Scientist: The target is a short-chain dehydrogenase from Bacillota: MPCVHEFGIIDDFDIGKDYGDYAPKKYNCITVEDDLIQELSKDLKLLKSYFHSYDRPEFGLAYYGITIIPPPSLSFFYNVVVSSSKFKSSEELIDLAAIIVQASEEQKYMIHFGV

The starting nanobody, numbered sequentially like the target, is: EVQLVESGGGLVQPGGSLRLSCAASGFLFFYYSMYWVRQAPGKGLEWVATIEVGGGNKYYVDSVKGRFTISRDNAKKSLYLQMNSLRAEDTAVYYCARADILRVRLAGSVEAIDYRGQGTLVTVSS

A model of the two together, with the target as the first chain:
């Protein structure tokens, strides 16, 4: 079975919280196959993020962990996703683009669960 | 609330030019591909042109290629259609339209639209 990444929106981001618990249902996450994420990984190296808590600034996605993506980084994330050569043919990438737009409109953090 | 307001239509002679404008509000304009579509008298909606996010990729229906140019200004949240060498068959109501992100597989068709404006009339007649 292919590994998947999970992406959701944090409704009420708590700057002091450690988001270290695996809980994709809590955030109504969508899934994206790992192969699709790996194809984006080079471009995502510049994505400013946090690994499971606000006091751990990082870049990119935590492949085996949890990533918090702040609202200022969402436009860059969106551009990487929609620029994929597989974007128009992948329902998962289309769904990811849609929730990035939703999070941007609502000015909310996104959460990512790696494989 | 999503709003798209077209302007710049009018009466023009064959061979003439018009520039249509569309003012967008109520959504993050940058995030969407945008369309011009048109409806000739007694006909259905026809897709005319697309400009993708970022503004670099532009597509046109064959009947307007080389004559029409779509453009956008994200800072002004505006979409434009420069129409040159107008012909009688270009007579239509022209609509500014926003592409539905979930329907990107339908790009280049009117089925890909989630919102459109009220339209602006272009009449090409001697």
């Amino acid at each position: 079975m292919p590994c998947v990444h999970e992406f959701g929106i944090i409704d009420d981001f708590d700057i002091g919280k450690d988001y270290g618990d695996y809980a994709p249902k809590k955030y109504n996450c969508i899934t994206v196959e790992d192969d699709l994420i790996q194809e984006l990984s080079k471009d995502l190296k510049l994505l400013k993020s946090y690994f499971h808590s606000y006091d751990r600034p990082e870049f990119g996605l935590a492949y085996y962990g949890i990533t918090i993506i702040p609202p200022p980084s969402l436009s860059f994330f969106y551009n990487v996703v929609v620029s994929s050569s597989k974007f128009k043919s992948s329902e998962e990438l289309i769904d990811l683009a849609a929730i990035i737009v939703q999070a941007s409109e609502e000015q909310k953090y996104m959460i990512h669960f790696g494989v | 609330e999503v709003q798209l307001v077209e302007s710049g239509g009018g009466l023009v002679q064959p061979g003439g030019s018009l520039r249509l404008s569309c003012a967008a509000s109520g959504f993050l304009f940058f995030y969407y591909s945008m369309y011009w579509v048109r409806q000739a008298p007694g006909k259905g909606l026809e897709w005319v042109a697309t400009i993708e996010v970022g503004g670099g990729n532009k597509y046109y229906v064959d009947s307007v290629k080389g004559r029409f140019t779509i453009s956008r200004d994200n800072a002004k949240k505006s979409l434009y259609l420069q129409m040159n060498s107008l012909r009688a068959e270009d007579t239509a109501v022209y609509y500014c339209a926003r592409a539905d992100i979930l329907r990107v597989r339908l790009a280049g068709s009117v089925e890909a639209i989630d919102y459109r404006g009220q339209g602006t009339l272009v009449t090409v007649s001697s």

All structures and binding effects here are predicted from computer models, not measured.

The first mutant is Tyr31His, in CDR1. The binder's tyrosine lies against target Ser75, Tyr78, Val101 and Ser104, hydrogen-bonding to Ser104 and, through its backbone, to Tyr78. Would you expect this to destabilise the complex?

Colleague: Yes, the complex is likely destabilised. No reliable pose emerges, but the smaller, more polar histidine may cover this patch less well. The starting design remains the template, our best so far.

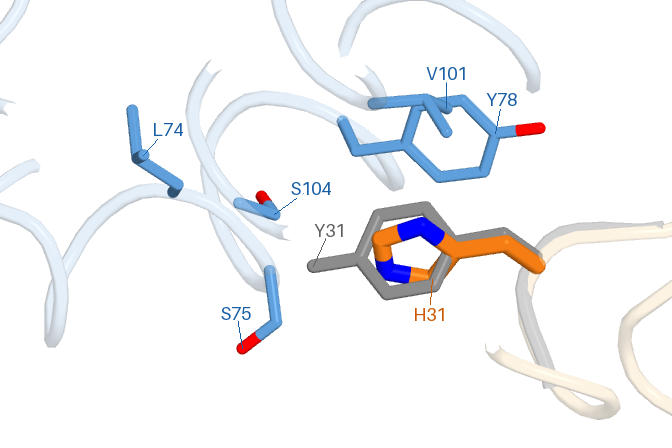
Tyr31His laid onto the template's pose, with the old side chain gray, the new one orange and target residues, including Tyr78 and Ser104, blue. Only one of the repeated predictions is pictured each time, with dashes for its possible hydrogen bonds; a bond that most other predictions lack is treated as absent in the text.

Scientist: Binder Leu28, also in CDR1, rests against target Ser104 and Glu105. What's the verdict on Leu28Asp?

Colleague: Unfavourable, with weaker predicted binding. Its placement is uncertain, but aspartate would swap nonpolar packing for a negative charge beside the target's glutamate.

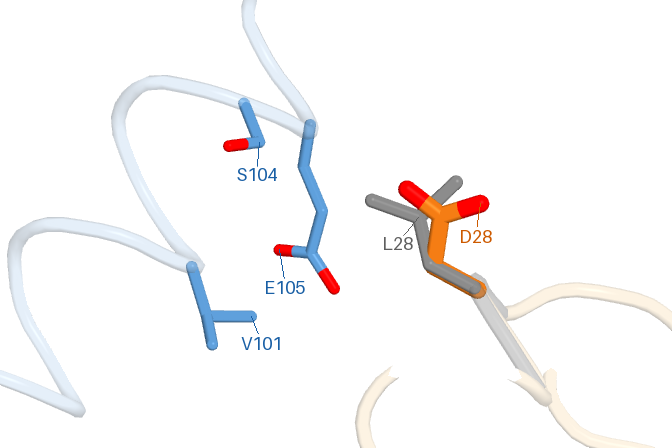
Leu28Asp overlaid on the template near target Ser104 and Glu105.

Scientist: In CDR3, Leu102 only grazes target Ile94, Asp95 and Ala98. Suppose Leu102Phe were present. Would this become a poorer binder?

Colleague: Yes, a poorer one is predicted, with no dependable pose. The rigid ring may not fit, though such light contacts explain little.

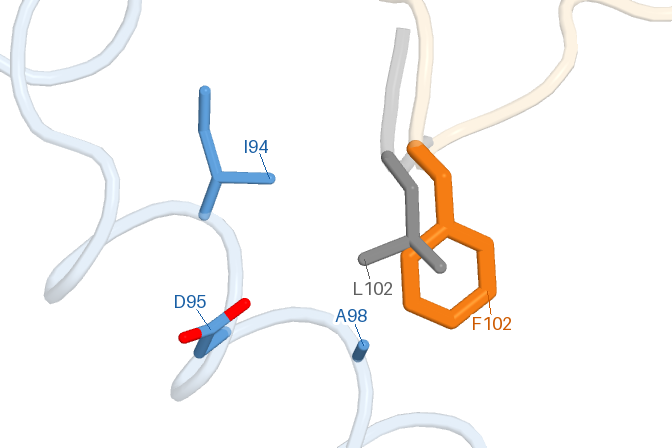
Leu102Phe beside target Ile94, Asp95 and Ala98.

Scientist: Binder Phe30 touches target Asn79, binder Tyr32 touches target Val101, and binder Val104 meets target Phe87, Lys88 and Ile94. Is combining Phe30Val, Tyr32Leu and Val104Ile bad news for binding?

Colleague: Yes, predicted binding suffers, and the new contacts are unresolved. Losing two CDR1 rings or crowding the CDR3 site could each be responsible.

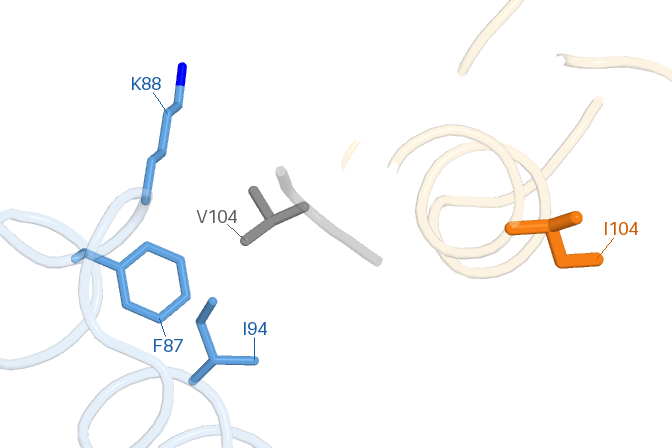
Val104Ile overlaid on the template near target Phe87, Lys88 and Ile94.

Scientist: Binder Arg105 hydrogen-bonds to the backbone of target Ser89. Is Arg105Tyr tolerated together with Tyr31His and Val104Tyr, at the target's Tyr78 and Phe87 patches?

Colleague: No, affinity is predicted to drop, and no clear pose emerges. Tyr31His is already unfavourable alone, so the two new tyrosines can't be judged separately.

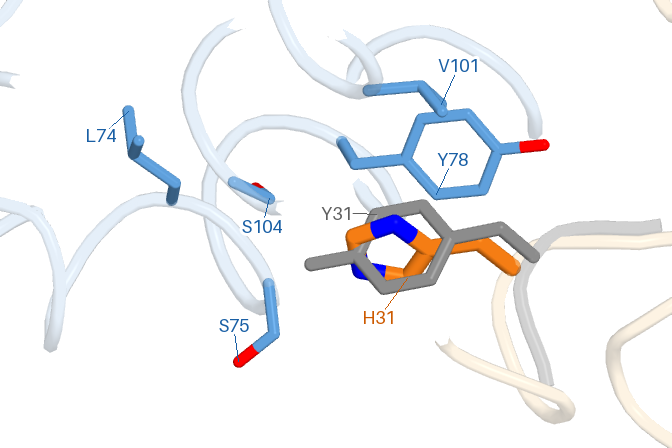
Tyr31His beside target Ser75, Tyr78 and Ser104.

Scientist: Asp100, in CDR3, makes no consistent contact with the target. What's the likely effect of Asp100Ser?

Colleague: Likely a gain in binding, and this mutant becomes the template. Serine makes no consistent contact either, but binder Val53 now meets target Tyr78, and binder Arg105 lies against target Glu91, forming a salt bridge. Removing a negative charge may free that arginine or let the loop settle differently.

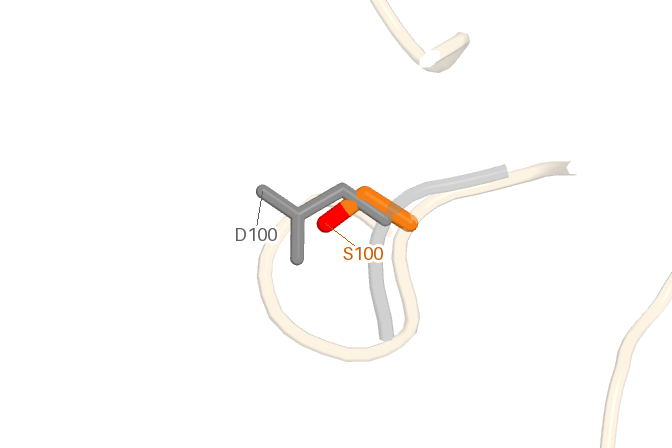
Asp100Ser, with no target residue close enough to draw.

Scientist: Back to binder Tyr31, nestled by target Tyr78 and bonded to target Ser104. Would you expect Tyr31Trp to destabilise the complex?

Colleague: Yes, likely severely. The binder can't be placed with confidence. Tryptophan lacks the hydroxyl, and its double ring may be too bulky between these helices.

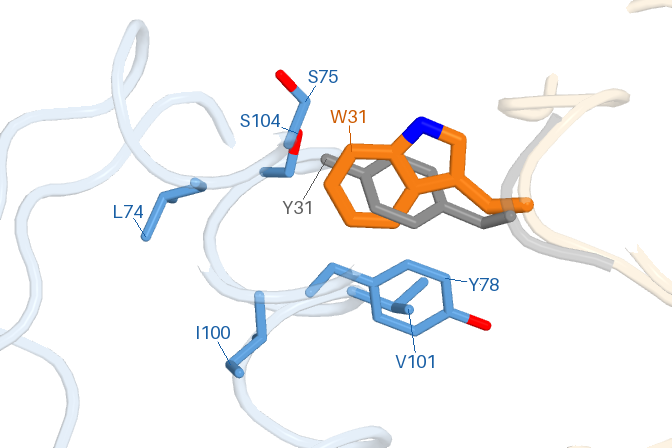
Tyr31Trp beside target Tyr78, Val101 and Ser104.

Scientist: Glu52, in CDR2, forms a salt bridge with target Lys88. What's the verdict on Glu52Arg?

Colleague: Unfavourable, with much weaker predicted binding. The pose is uncertain, but reversing the charge presumably turns attraction to the lysine into repulsion.

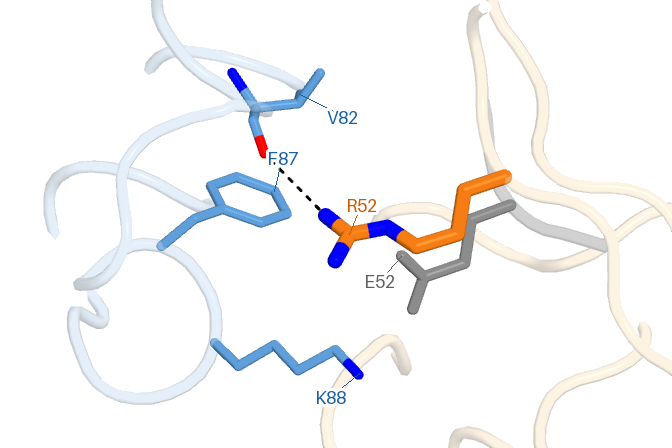
Glu52Arg beside target Val82, Phe87 and Lys88.

Scientist: Binder Tyr32 leans on target Val101. Suppose Tyr32Asp were present. Would this become a poorer binder?

Colleague: Yes, a far poorer one is expected, without a trustworthy pose. Aspartate is costly to strip of water, which probably makes it a bad partner for a nonpolar valine.

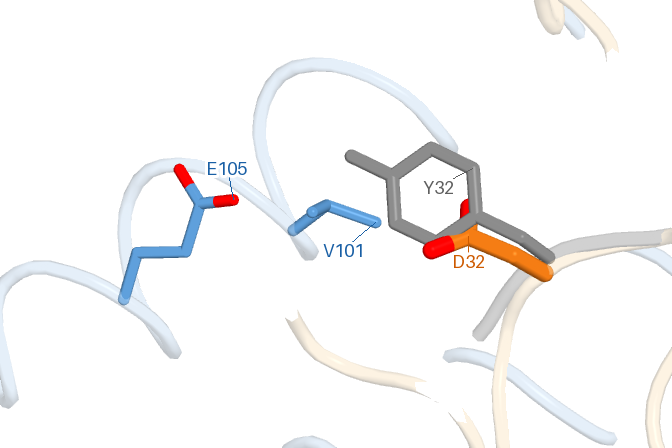
Tyr32Asp overlaid on the template near target Val101 and Glu105.

Scientist: Take Leu28Arg, Leu102Val and Arg105Asp together. The first leucine touches target Ser104 and Glu105, the second skims the helix around target Asp95, and the arginine engages target Ser89 and Glu91. Is that bad news?

Colleague: Yes, predicted binding suffers badly. With no settled pose, I suspect repulsion between the new aspartate and target Glu91, but any of the three could contribute.

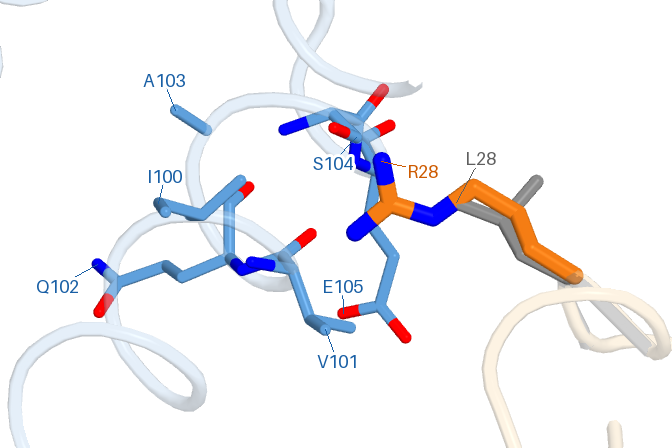
Leu28Arg overlaid on the template near target Ser104 and Glu105.

Scientist: In CDR3, Ile101 sits on target Ala98 and Val101, binder Leu102 brushes the same helix, and binder Val110 has no regular contact. Are Ile101Val, Leu102Arg and Val110Pro tolerated together?

Colleague: No, predicted affinity falls sharply, and the contacts can't be assigned. Reduced packing, a charge near nonpolar surface and a proline distorting the loop are all plausible causes.

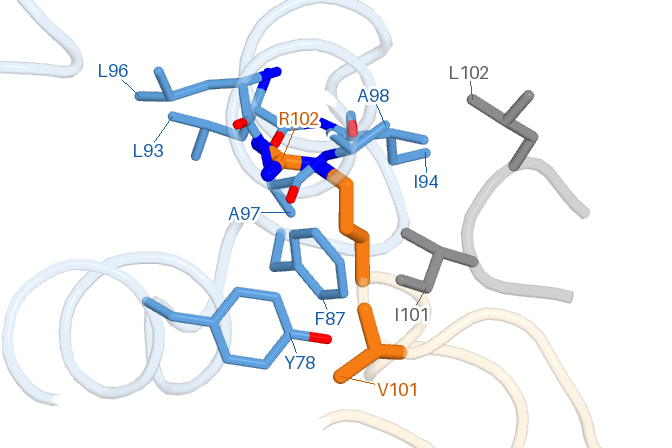
Ile101Val and Leu102Arg overlaid on the template near target Ile94, Ala97 and Ala98.

Scientist: What's the likely effect of Tyr31Arg, replacing the ring that lies against target Tyr78 and Val101?

Colleague: Likely a large loss in binding, with no convincing pose. A flexible, charged chain seems a poor substitute for a flat ring on this partly nonpolar patch.

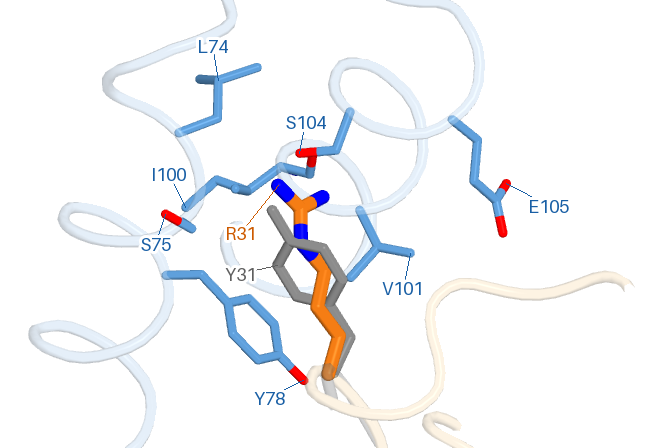
Tyr31Arg overlaid on the template near target Tyr78, Val101 and Ser104.

Scientist: In this template, binder Phe30 just grazes target Ser75, binder Tyr31 bonds to target Ser104, and Gly55 in CDR2 has no stable contact. Would you expect Phe30Ile, Tyr31Phe and Gly55Arg together to destabilise the complex?

Colleague: No, the complex is likely stabilised, and all three enter the template. Ile30 still grazes the target, while Phe31 keeps the ring packing and backbone hydrogen bond but loses the bond to target Ser104. Binder Arg55 reaches target Ser83, which may help, though this mutant doesn't isolate it.

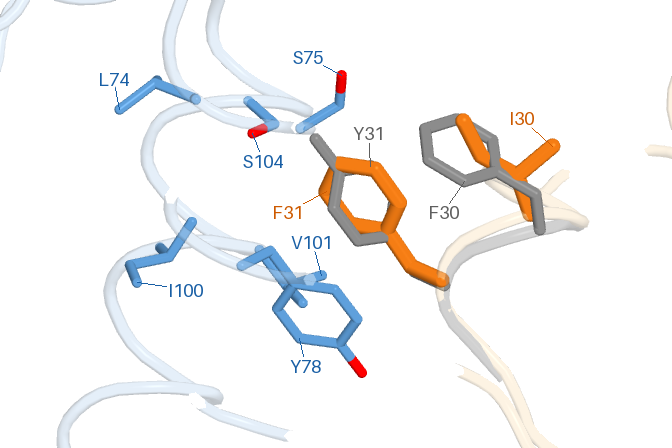
Tyr31Phe and Phe30Ile beside target Ser75, Tyr78 and Ser104.

Scientist: Now binder Phe31 occupies the target's Tyr78 patch, binder Arg55 touches target Ser83, and binder Ile101 touches target Val101. What's the verdict on Phe31Tyr, Arg55Asn and Ile101Val together?

Colleague: Unfavourable, with weaker predicted binding. The tyrosine regains its bond to target Ser104, but the asparagine has no lasting contact and the valine shifts to target Ala97 and Ala98. The shorter side chains may cost more than the hydroxyl returns.

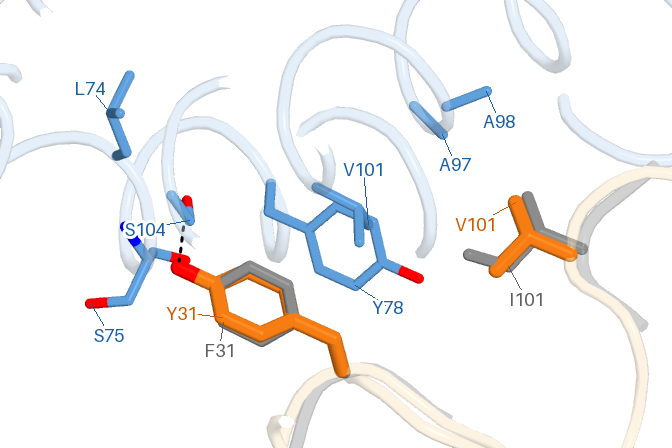
Phe31Tyr and Ile101Val beside target Tyr78, Ala97, Ala98 and Ser104.

Scientist: Binder Phe31 contacts target Ser75, Tyr78, Val101 and Ser104. Suppose Phe31Trp were present. Would this become a poorer binder?

Colleague: Yes, a far poorer one is predicted. Tryptophan keeps those contacts and adds target Leu74 and Ile100, but binder Val53 loses target Tyr78. The larger ring may wedge the partners out of alignment, so touching more residues needn't mean fitting better.

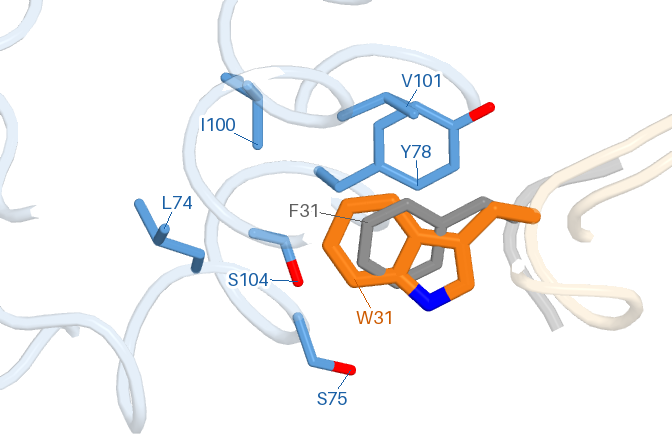
Phe31Trp beside target Leu74, Tyr78 and Ile100.

Scientist: Binder Leu28 meets target Ser104 and Glu105, binder Ile101 meets target Val101, and binder Val104 meets target Phe87, Lys88 and Ile94. Are Leu28Arg, Ile101Leu and Val104Glu tolerated together?

Colleague: No, much of the predicted affinity is lost, and the pose is unresolved. Both new charges would have opposite charges nearby, so nonpolar packing may matter more here, although the mutations can't be separated.

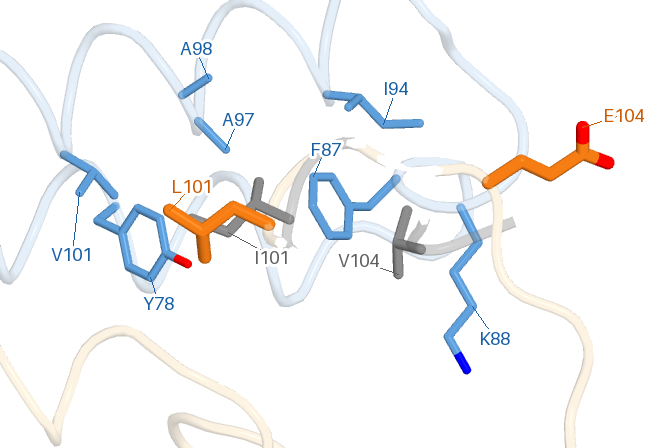
Ile101Leu and Val104Glu overlaid on the template near target Phe87, Lys88, Ile94 and Val101.

Scientist: What's the likely effect of Phe31Tyr alone, where the ring touches target Ser104 without hydrogen-bonding to it?

Colleague: Likely a gain in binding, making this the template. The packing stays and the bond to target Ser104 returns, which probably explains the gain. This also points to Arg55Asn, Ile101Val or both for the loss when they accompany Phe31Tyr, and to Phe30Ile, Gly55Arg or both for the gain alongside Tyr31Phe.

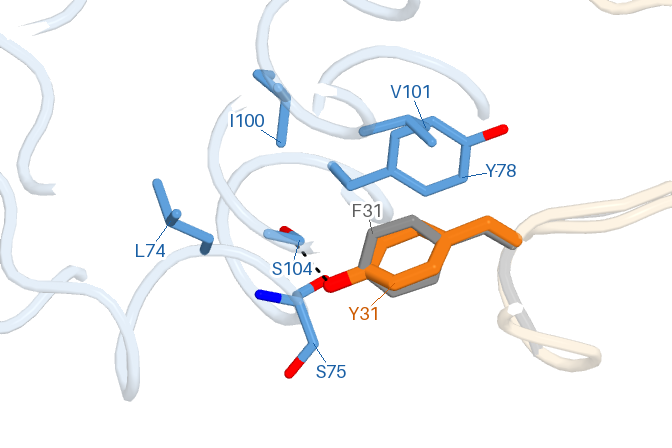
Phe31Tyr beside target Tyr78, Val101 and Ser104.

Scientist: Binder Arg105 lies along target Ser89 and Glu91, hydrogen-bonding to the serine's backbone and pairing with the glutamate's charge. Would you expect Arg105Leu to destabilise the complex?

Colleague: Yes, likely by a wide margin, so the template stays. Leucine merely brushes target Lys88. It can form neither polar interaction, which probably accounts for the loss.

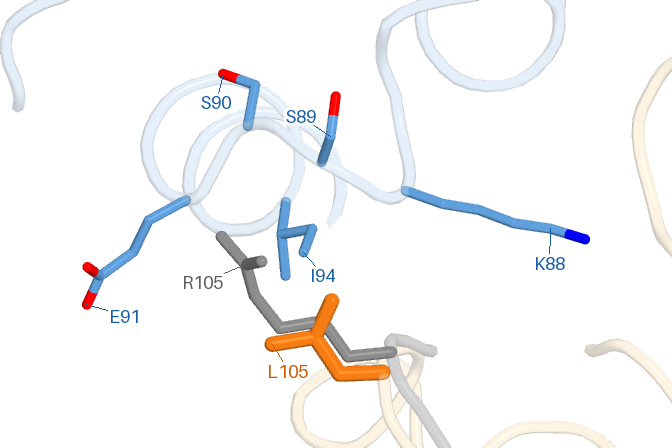
Arg105Leu beside target Lys88, Ser89 and Glu91.

Scientist: Which design ranks highest overall?

Colleague: The one carrying Phe30Ile, Gly55Arg and Asp100Ser, with tyrosine back at position 31: EVQLVESGGGLVQPGGSLRLSCAASGFLFIYYSMYWVRQAPGKGLEWVATIEVGRGNKYYVDSVKGRFTISRDNAKKSLYLQMNSLRAEDTAVYYCARASILRVRLAGSVEAIDYRGQGTLVTVSS

It is predicted to bind far better than the starting design, with moderate confidence in the modelled interface.

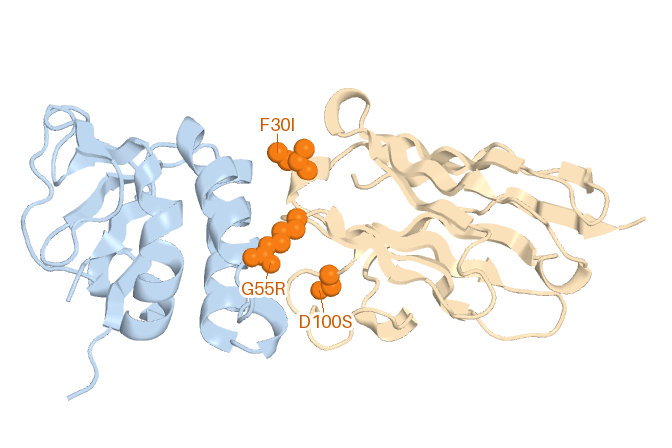
The whole final complex, with the target pale blue, the binder pale orange and the side chains from Phe30Ile, Gly55Arg and Asp100Ser as orange spheres.

Scientist: So what does this target want from a binder?

Colleague: The predictions favour snug packing on its helices, supported by specific polar contacts. At binder position 31, tyrosine does best, apparently because it both fits by target Tyr78 and Val101 and bonds to target Ser104. Phenylalanine, histidine, arginine and tryptophan all fall short of it.

They also favour nonpolar side chains at binder Leu28, Ile101 and Val104, though the last two change only in combinations. Two salt bridges appear central: binder Glu52 with target Lys88, and binder Arg105 with target Glu91. In the final model, binder Val53 rests on target Val82, and binder Arg55 hydrogen-bonds to the backbone of target Ser83. Serine is preferred to aspartate at binder position 100, seemingly through an indirect effect.

On the binder, the predictions argue against aspartate at 28 or 32, phenylalanine at 102, an oversized ring at 31, and breaking either salt bridge.